# Nanobody variants against an actinomycete acyltransferase

The target was a 1-acyl-sn-glycerol-3-phosphate acyltransferase from Actinomycetes.

Target sequence: MPKLEKRRGPGHGEPMGPGWRFVWLVLYYPVSALFRLRYRHIDRLPKQGPVIVVVNHVSHVDPFLVSKFVLDAGRVPRFLAKESIFAVPAVGWGMRIMGHIPVRRGTTDARQSLAAATRALNEGKVIVLHPEGTVTRDPDGWPMAGKAGAARLAMLAPDVPVVPVAQWGVQEQVDLYHKKIKLFPRPKHVLSVGEPIDLGDFRGEEPTPRVLREITDVIMRRLRVDVAELRDRPAPDGELFHWTRAGESRGDVA

Starting nanobody, with each chain numbered sequentially rather than by antibody convention: EVQLVESGGGLVQAGGSLRLFCAASGFTFSDYNFSWLRQAPGKRREWVAYIFSKGWLNYADSVKDRFTISRDNAKNTVSLQMNSLKPEDTAIYFCARSKWDADDSLGYAKVYWGQGTQVTVSS

Modelled complex:
């Protein structure tokens, strides 16, 4: 069974904007009431300074659970999230108030998203992203091949630790791909913080498509290993599952 | 001209201590982040510690609680105090400087390296 780690409390140690206080009431307490979250190694998330958090994506609701987790770690999360989510009414408004950063794929606006992210990192903020780009399409729920956004950010800010967070559980009861929404009994979910990913071999490299792919694969394979630990099952040995939306190229998205 | 010069390396017995220094010149020191990295013979370069311009710091797990990074903005130096040294700490230690700015040009945080200083820990 996963061990509960001591929490540091919501938002403790980082200033929260006024919009965060409102969203905190609307988000944090309902999430706490509706879901049973368990944390492993929450103390591995740095208490201060910039952090890039990479997390696997198992359910459309897991960003709310990840947000509660980061708040319980005493940090304030800023997601680097697909722009289409910002277009959804109410959700998009909340995302902007919380200071989340929209990302467009394959455009000059991708540069603007990265500039906003690096500014946030220079301010000592926590950037959170799902490198997979969407909820995993792997048939067994394993982390799948990711997009280049996390790799690009890591290369732009090479001194910032890249911290993997593996998560598992909620998709067994809340899975919109299979139209499953079962809120009773309260869905269980586990999040586990890994050691920072060592990307030192890529320091000073050019961000070519090959280098970005290699970094992305290192990140996703690490998440796969950490998810295997949560599942108490061996990870698949072999290539990551690849899924591409029509009109996109694997590894080309900024 | 940007220069980073490491010093303070040497031979030490296991359990001993060393203090490394990185002297920086040619730029506004207080604006930049610094890190220590190390490379053992036949191994990949690994990061050891970071210190950010705003004073935040982080350590690799292998050196946590044994090493202390610090900066002196008045003297333009970065230091690494290494205590309880082990033979696996044997490596060339490099000081590196960076500042993150995606607006300058797409691609790369510019990273400047020193020449490195050898640390050898005998058993």
């Amino acid at each position: 069974m996963p061990k509960l780690e001591k929490r540091r409390g919501p938002g403790h140690g980082e200033p929260m904007g006024p919009g965060w206080r409102f969203v905190w009431l609307v988000l944090y307490y309902p999430v706490s009431a509706l879901f049973r979250l368990r944390y492993r190694h929450i103390d591995r998330l740095p208490k201060q300074g910039p952090v890039i958090v990479v997390v696997n994506h198992v359910s459309h609701v897991d960003p709310f659970l990840v947000s509660k987790f980061v708040l319980d770690a005493g940090r304030v999360p800023r997601f680097l999230a697909k722009e289409s989510i910002f277009a959804v009414p109410a959700v998009g408004w909340g995302m902007r108030i919380m200071g989340h950063i929209p990302v467009r794929r394959g455009t000059t606006d991708a540069r603007q998203s990265l500039a906003a992210a690096t500014r946030a990192l220079n301010e000592g903020k926590v950037i959170v992203l799902h490198p997979e780009g969407t909820v995993t399409r792997d048939p067994d729920g394993w982390p799948m091949a990711g997009k280049a956004g996390a790799a690009r950010l890591a290369m732009l800010a090479p001194d910032v630790p890249v911290v993997p967070v593996a998560q598992w559980g909620v998709q067994e009861q809340v899975d919109l791909y299979h139209k499953k929404i079962k809120l009773f009994p309260r869905p269980k979910h586990v999040l586990s913080v890994g050691e920072p990913i060592d990307l030192g071999d890529f320091r000073g490299e050019e961000p070519t498509p090959r280098v970005l792919r290699e970094i992305t694969d290192v990140i996703m394979r690490r998440l796969r290993v950490d998810v295997a630990e949560l599942r108490d099952r061996p990870a698949p040995d072999g290539e990551l599952f690849h899924w591409t939306r029509a009109g996109e190229s694997r590894g080309d998205v900024a | 001209e940007v220069q980073l010069v490491e010093s303070g390396g040497g031979l030490v017995q296991a359990g001993g201590s060393l203090r490394l220094f990185c002297a920086a010149s040619g730029f506004t020191f207080s604006d930049y982040n610094f890190s220590w990295l190390r490379q053992a013979p036949g191994k990949r370069r690994e990061w050891v510690a970071y210190i950010f311009s705003k004073g935040w710091l982080n350590y690799a797990d292998s050196v946590k609680d044994r090493f202390t990074i610090s900066r002196d903005n008045a003297k333009n130096t970065v230091s690494l105090q290494m205590n309880s040294l082990k033979p696996e700490d044997t490596a060339i230690y490099f000081c590196a400087r960076s500042k993150w700015d995606a607006d300058d040009s797409l691609g790369y945080a510019k990273v400047y390296w020193g020449q490195g200083t050898q640390v050898t820990v005998s058993s």

All structures were predicted, and every binding outcome was computed from them rather than measured.

## The base of CDR3 and the CDR2 aromatics

The first variant carried S98->T + V111->L in CDR3. Binder S98 had hydrogen-bonded to target D159, while V111 grazed target P158 and R203. The modelled interaction weakened, and the starting design remained the incumbent. The variant could not be placed reliably. Added bulk may have crowded the D159 region, although neither mutation was isolated.

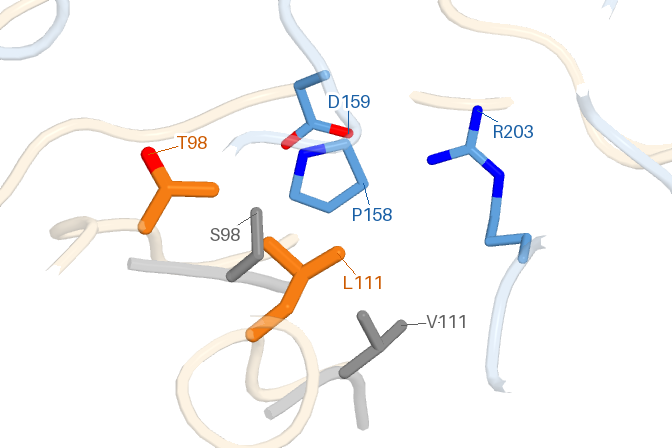
S98->T + V111->L near target P158, D159 and R203, with old side chains gray, new ones orange and target residues blue. The close-ups each come from a single predicted structure, whose polar contacts are dashed; the text goes by what most predictions agree on, which may be fewer bonds.

W56->N replaced a CDR2 tryptophan that lay across target G49, P50, E123 and G124. A predicted loss followed, with no dependable binding geometry. Glycine and proline can offer a shallow surface suited to a broad ring, which a small amide probably could not cover.

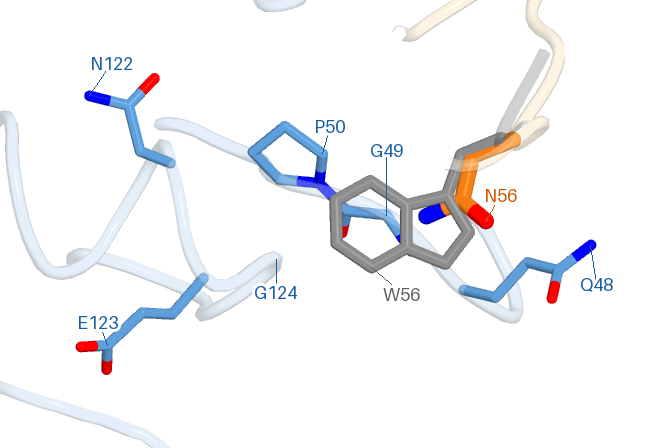
W56->N, overlaid on the incumbent's pose, beside target G49, P50, E123 and G124.

W56->H + N58->W altered the same tryptophan along with binder N58, which only brushed target P46 and P161. The predicted loss was large. The new contacts were uncertain, so a smaller ring at 56 and a bulky one at 58 were both possible causes.

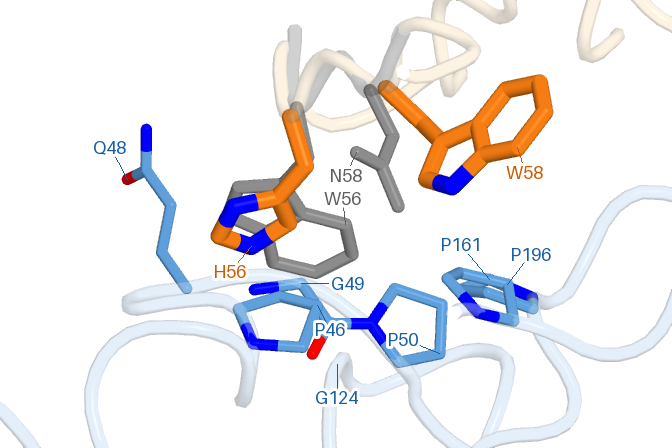
W56->H + N58->W, overlaid on the incumbent's pose, near target P46, G49, P50 and P161.

In Y50->L + W56->Y, the tryptophan changed together with binder Y50, which rested against target D159. The modelled interaction became much weaker, and no trustworthy pose emerged. Both mutations reduced the aromatic surface of CDR2, perhaps leaving too little to cover the target loops.

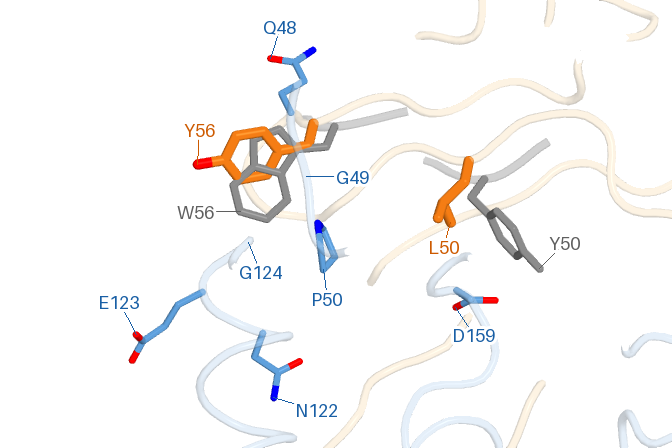
Y50->L + W56->Y with target G49, P50, E123 and D159.

Y50->W + S98->D changed two binder residues that met target D159, one through its ring and the other through a hydrogen bond. This brought a large predicted loss and left the binder's position uncertain. An aspartate at 98 could have repelled D159, and the larger ring may also have fitted poorly.

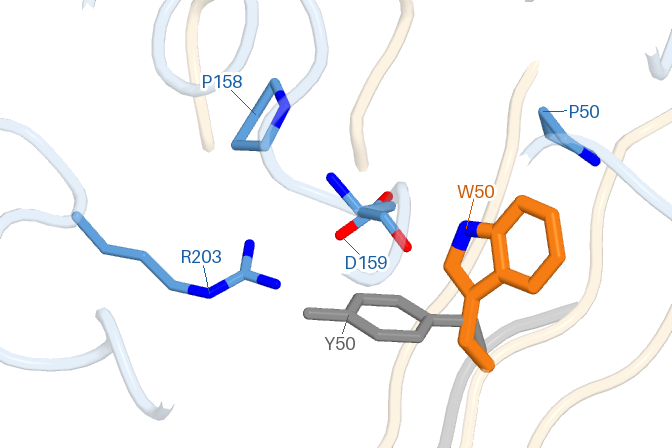
Y50->W among target P50, P158, D159 and R203.

## The target helices and their neighbouring loops

Y108->H replaced a CDR3 tyrosine that hydrogen-bonded to target E206 and leaned on E206 and P207. Predicted binding was essentially unchanged, and the mutation was not kept. The histidine contacted target M155 and P207. Elsewhere, binder N33 met target D159 and binder Y50 met target P161, while binder E46 approached the like-charged target D198. The E206 hydrogen bond thus seemed dispensable, or was offset by these shifts.

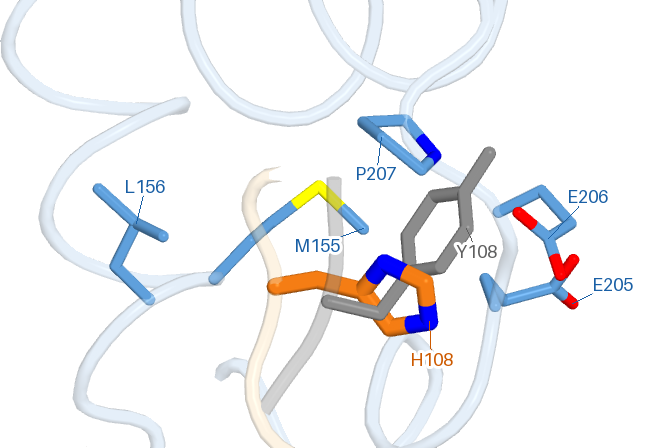
Y108->H beside target M155, E206 and P207.

K54->Y + S98->Y exchanged two hydrogen-bonding side chains: K54 had reached the backbone of target N122, and S98 had engaged target D159. The modelled interaction weakened sharply. No reliable structure showed why, but a tyrosine may have been too large for the serine's space, and removing the lysine could have added to the cost.

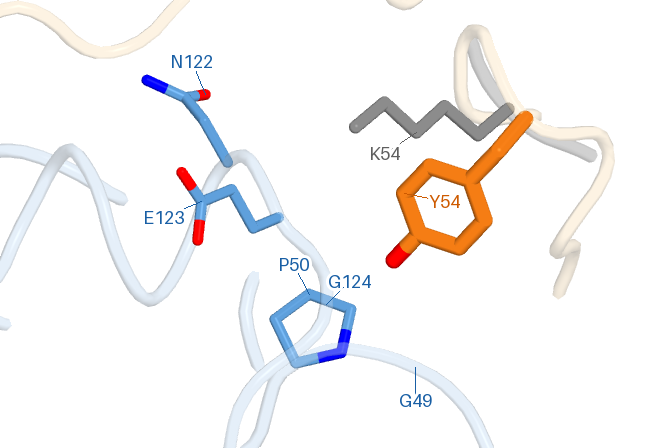
K54->Y near target N122, E123 and G124.

A102->V enlarged a CDR3 alanine that sat against the helical target residues A115 and T118. The result was a predicted loss, without a well-defined pose. In this sequence background, the loop may not have readily accommodated a branched side chain.

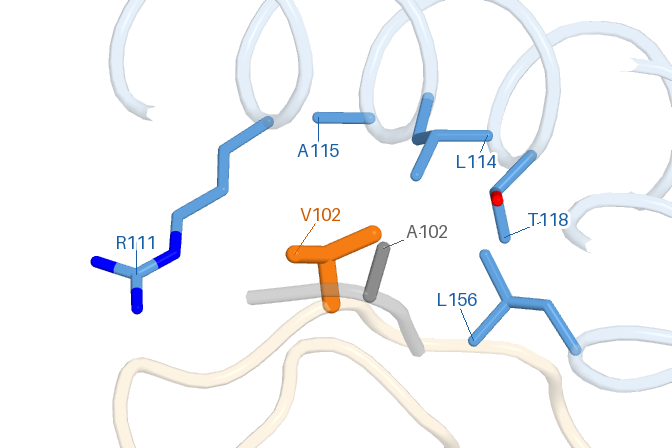
A102->V facing target L114, A115 and T118.

W100->I changed a CDR3 residue that contacted target P50, L121, N122, A157, D159 and V160, and whose backbone hydrogen-bonded to N122. The modelled interaction grew stronger, and this variant became the incumbent. Isoleucine gave up P50 and D159, retained the other contacts and reached target T118. The backbones of framework R45 and W47 gained hydrogen bonds to target D201 and D198, respectively, although binder E46 also neared the like-charged D198. A more compact hydrophobic residue probably let the binder seat better.

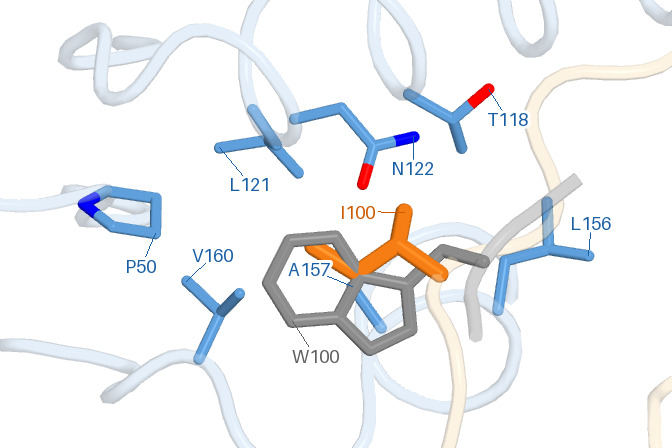
W100->I among target T118, L121, N122, A157 and V160.

F52->R + I100->W reversed that mutation beside target L121 and N122 and also replaced binder F52, which touched target P50, D159 and V160. A large predicted loss resulted, and the new contacts could not be assigned. Because the drop exceeded the earlier gain at position 100, arginine probably contributed, perhaps by placing a charge in a largely nonpolar site despite the nearby aspartate.

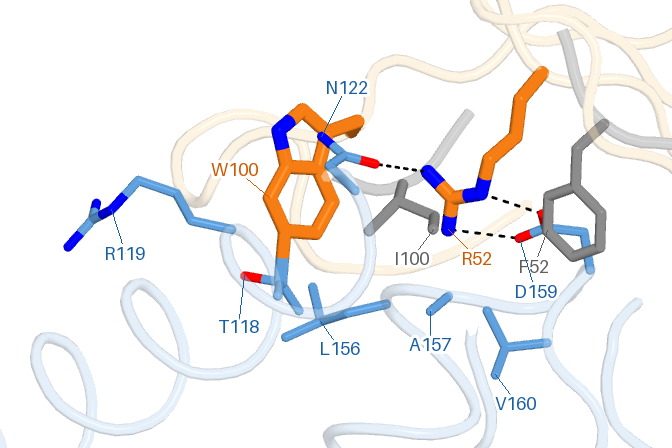
F52->R + I100->W with target N122, A157, D159 and V160.

## CDR2 and the proline-rich surface

N58->F + Y108->F changed the asparagine that skimmed target P46 and P161 and the tyrosine that now lay against target M155 and P207. The pair gave a predicted gain, and both mutations were carried forward. F58 spread over target P46, G49, P50 and P161, whereas F108 retained only P207. Hydrogen bonds from binder S35 to target D159 and from the I100 backbone to target N122 disappeared. Aromatic contact with the prolines plausibly outweighed those losses, though the two mutations were not separated.

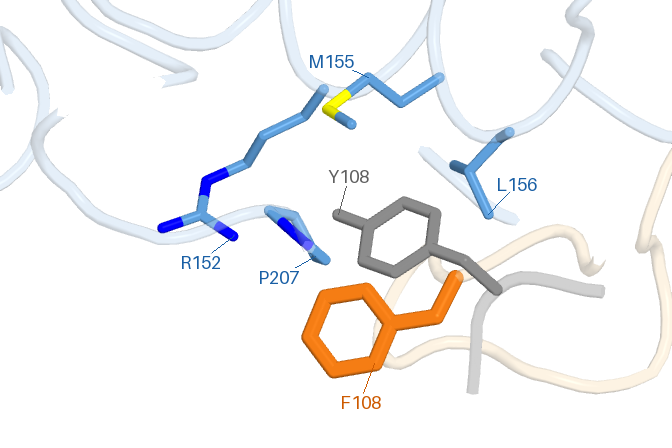
Y108->F beside target M155, L156 and P207.

F58->L put an aliphatic side chain in place of the ring covering target P46, G49, P50 and P161. The modelled interaction was far weaker, so phenylalanine stayed. Leucine reached only P46 and P161. Binder R45 and W47 also lost their backbone hydrogen bonds to target D201 and D198, and W47 no longer rested on D198. Hydrophobicity alone seemed insufficient here, and the flat ring may have helped hold the framework in position.

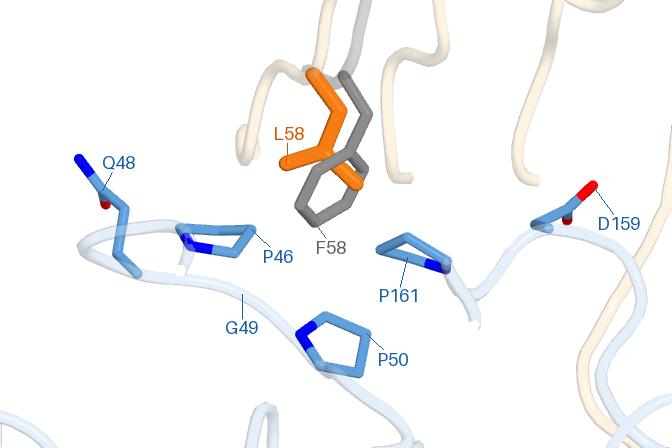
F58->L against target P46, G49, P50 and P161.

W56->Y, now made alone, replaced the indole spanning target Q48, G49, P50, E123 and G124. It produced a predicted loss and was discarded. Tyrosine kept Q48, G49 and P50 but missed E123 and G124, while the backbone of binder D104 gained a hydrogen bond to target R111. Tryptophan's fused rings were probably needed to bridge the two target segments, consistent with the earlier replacements at 56.

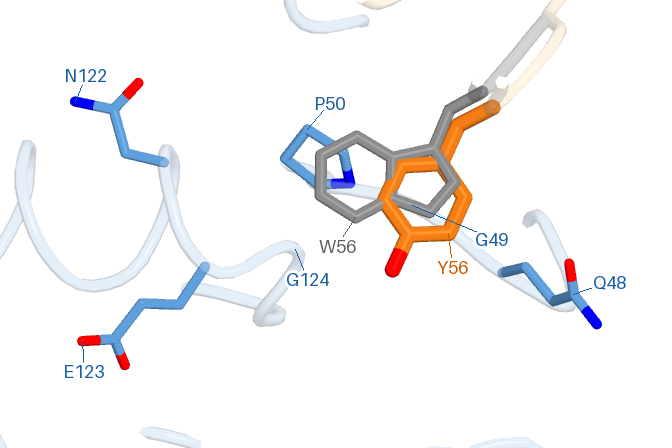
W56->Y with target Q48, G49, P50, E123 and G124.

## The flanks and tip of CDR3

S98->G + A109->F removed the hydroxyl bonded to target D159 and enlarged an alanine nestled against target L156 and P158. Predicted binding weakened greatly, and the incumbent stood. With the pose unresolved, a missing hydrogen bond, a looser backbone and crowding at 109 all remained plausible explanations.

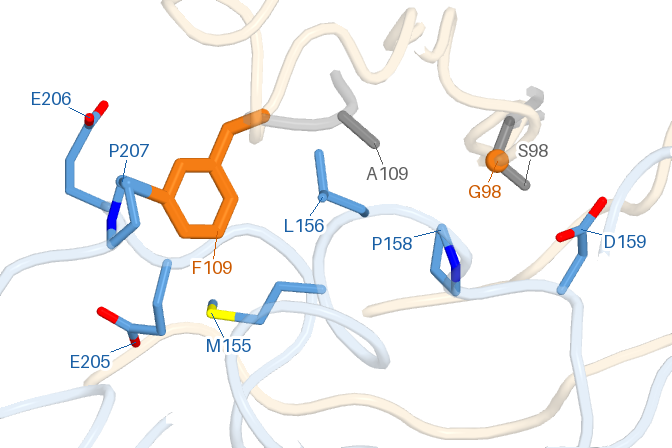
S98->G + A109->F near target L156, P158 and D159.

A102->V + D104->L changed two loosely engaged residues: A102 by now only grazed target T118 and N122, and D104 made marginal contact with target L156. The modelled interaction strengthened, and the variant became the incumbent. V102 met target R119 and N122. L104 settled against target R111, L114, A115 and L156, with a backbone hydrogen bond to R111. Leucine likely suited this mostly nonpolar patch better than a carboxylate. Valine alone had given a predicted loss in the starting design, so it may have been either helpful or merely tolerated in the altered loop.

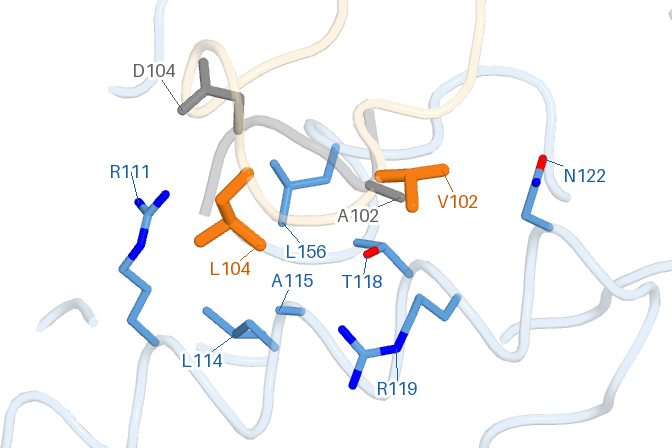
A102->V + D104->L among target R111, L114, A115, R119, N122 and L156.

## The interface as a whole

The best design combined N58->F + W100->I + A102->V + D104->L + Y108->F. It showed a large predicted gain over the start, and its interface was modelled with confidence.

Final sequence: EVQLVESGGGLVQAGGSLRLFCAASGFTFSDYNFSWLRQAPGKRREWVAYIFSKGWLFYADSVKDRFTISRDNAKNTVSLQMNSLKPEDTAIYFCARSKIDVDLSLGFAKVYWGQGTQVTVSS

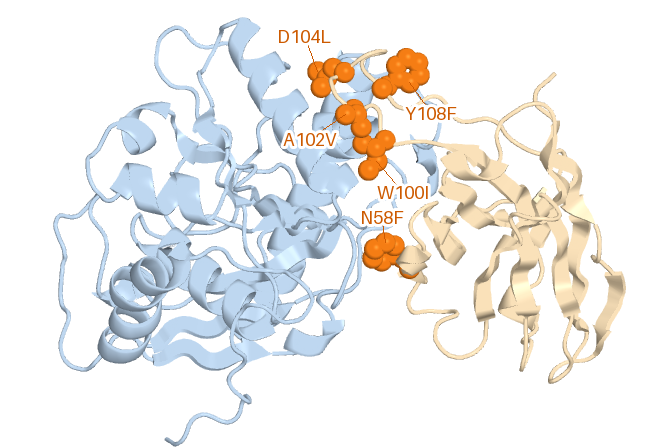
The final complex, with the target pale blue, the binder pale orange and side chains that differ from the start as orange spheres.

The predictions favored broad aromatic side chains in CDR2: W56 bridging target P50 and G124, F58 covering the target prolines, and probably Y50 and F52 beside target D159. In CDR3 they favored aliphatic residues against the target helices, namely I100 and the pair V102 and L104. Position 108 was more permissive, accepting tyrosine, histidine or phenylalanine near target P207.

Polar contacts completed the preferred model. Binder S98 hydrogen-bonded to target D159 and R203, and binder K54 to the backbone of target N122. Binder D103 and R44 formed salt bridges with target R119 and D201, respectively, while the framework backbone engaged target D198 and D201.

The predictions argued most directly against smaller residues at binder position 56, leucine at 58 and tryptophan at 100. They also disfavored arginine at 52, bulk at 109 and every tested replacement of S98, although that evidence came only from paired mutations.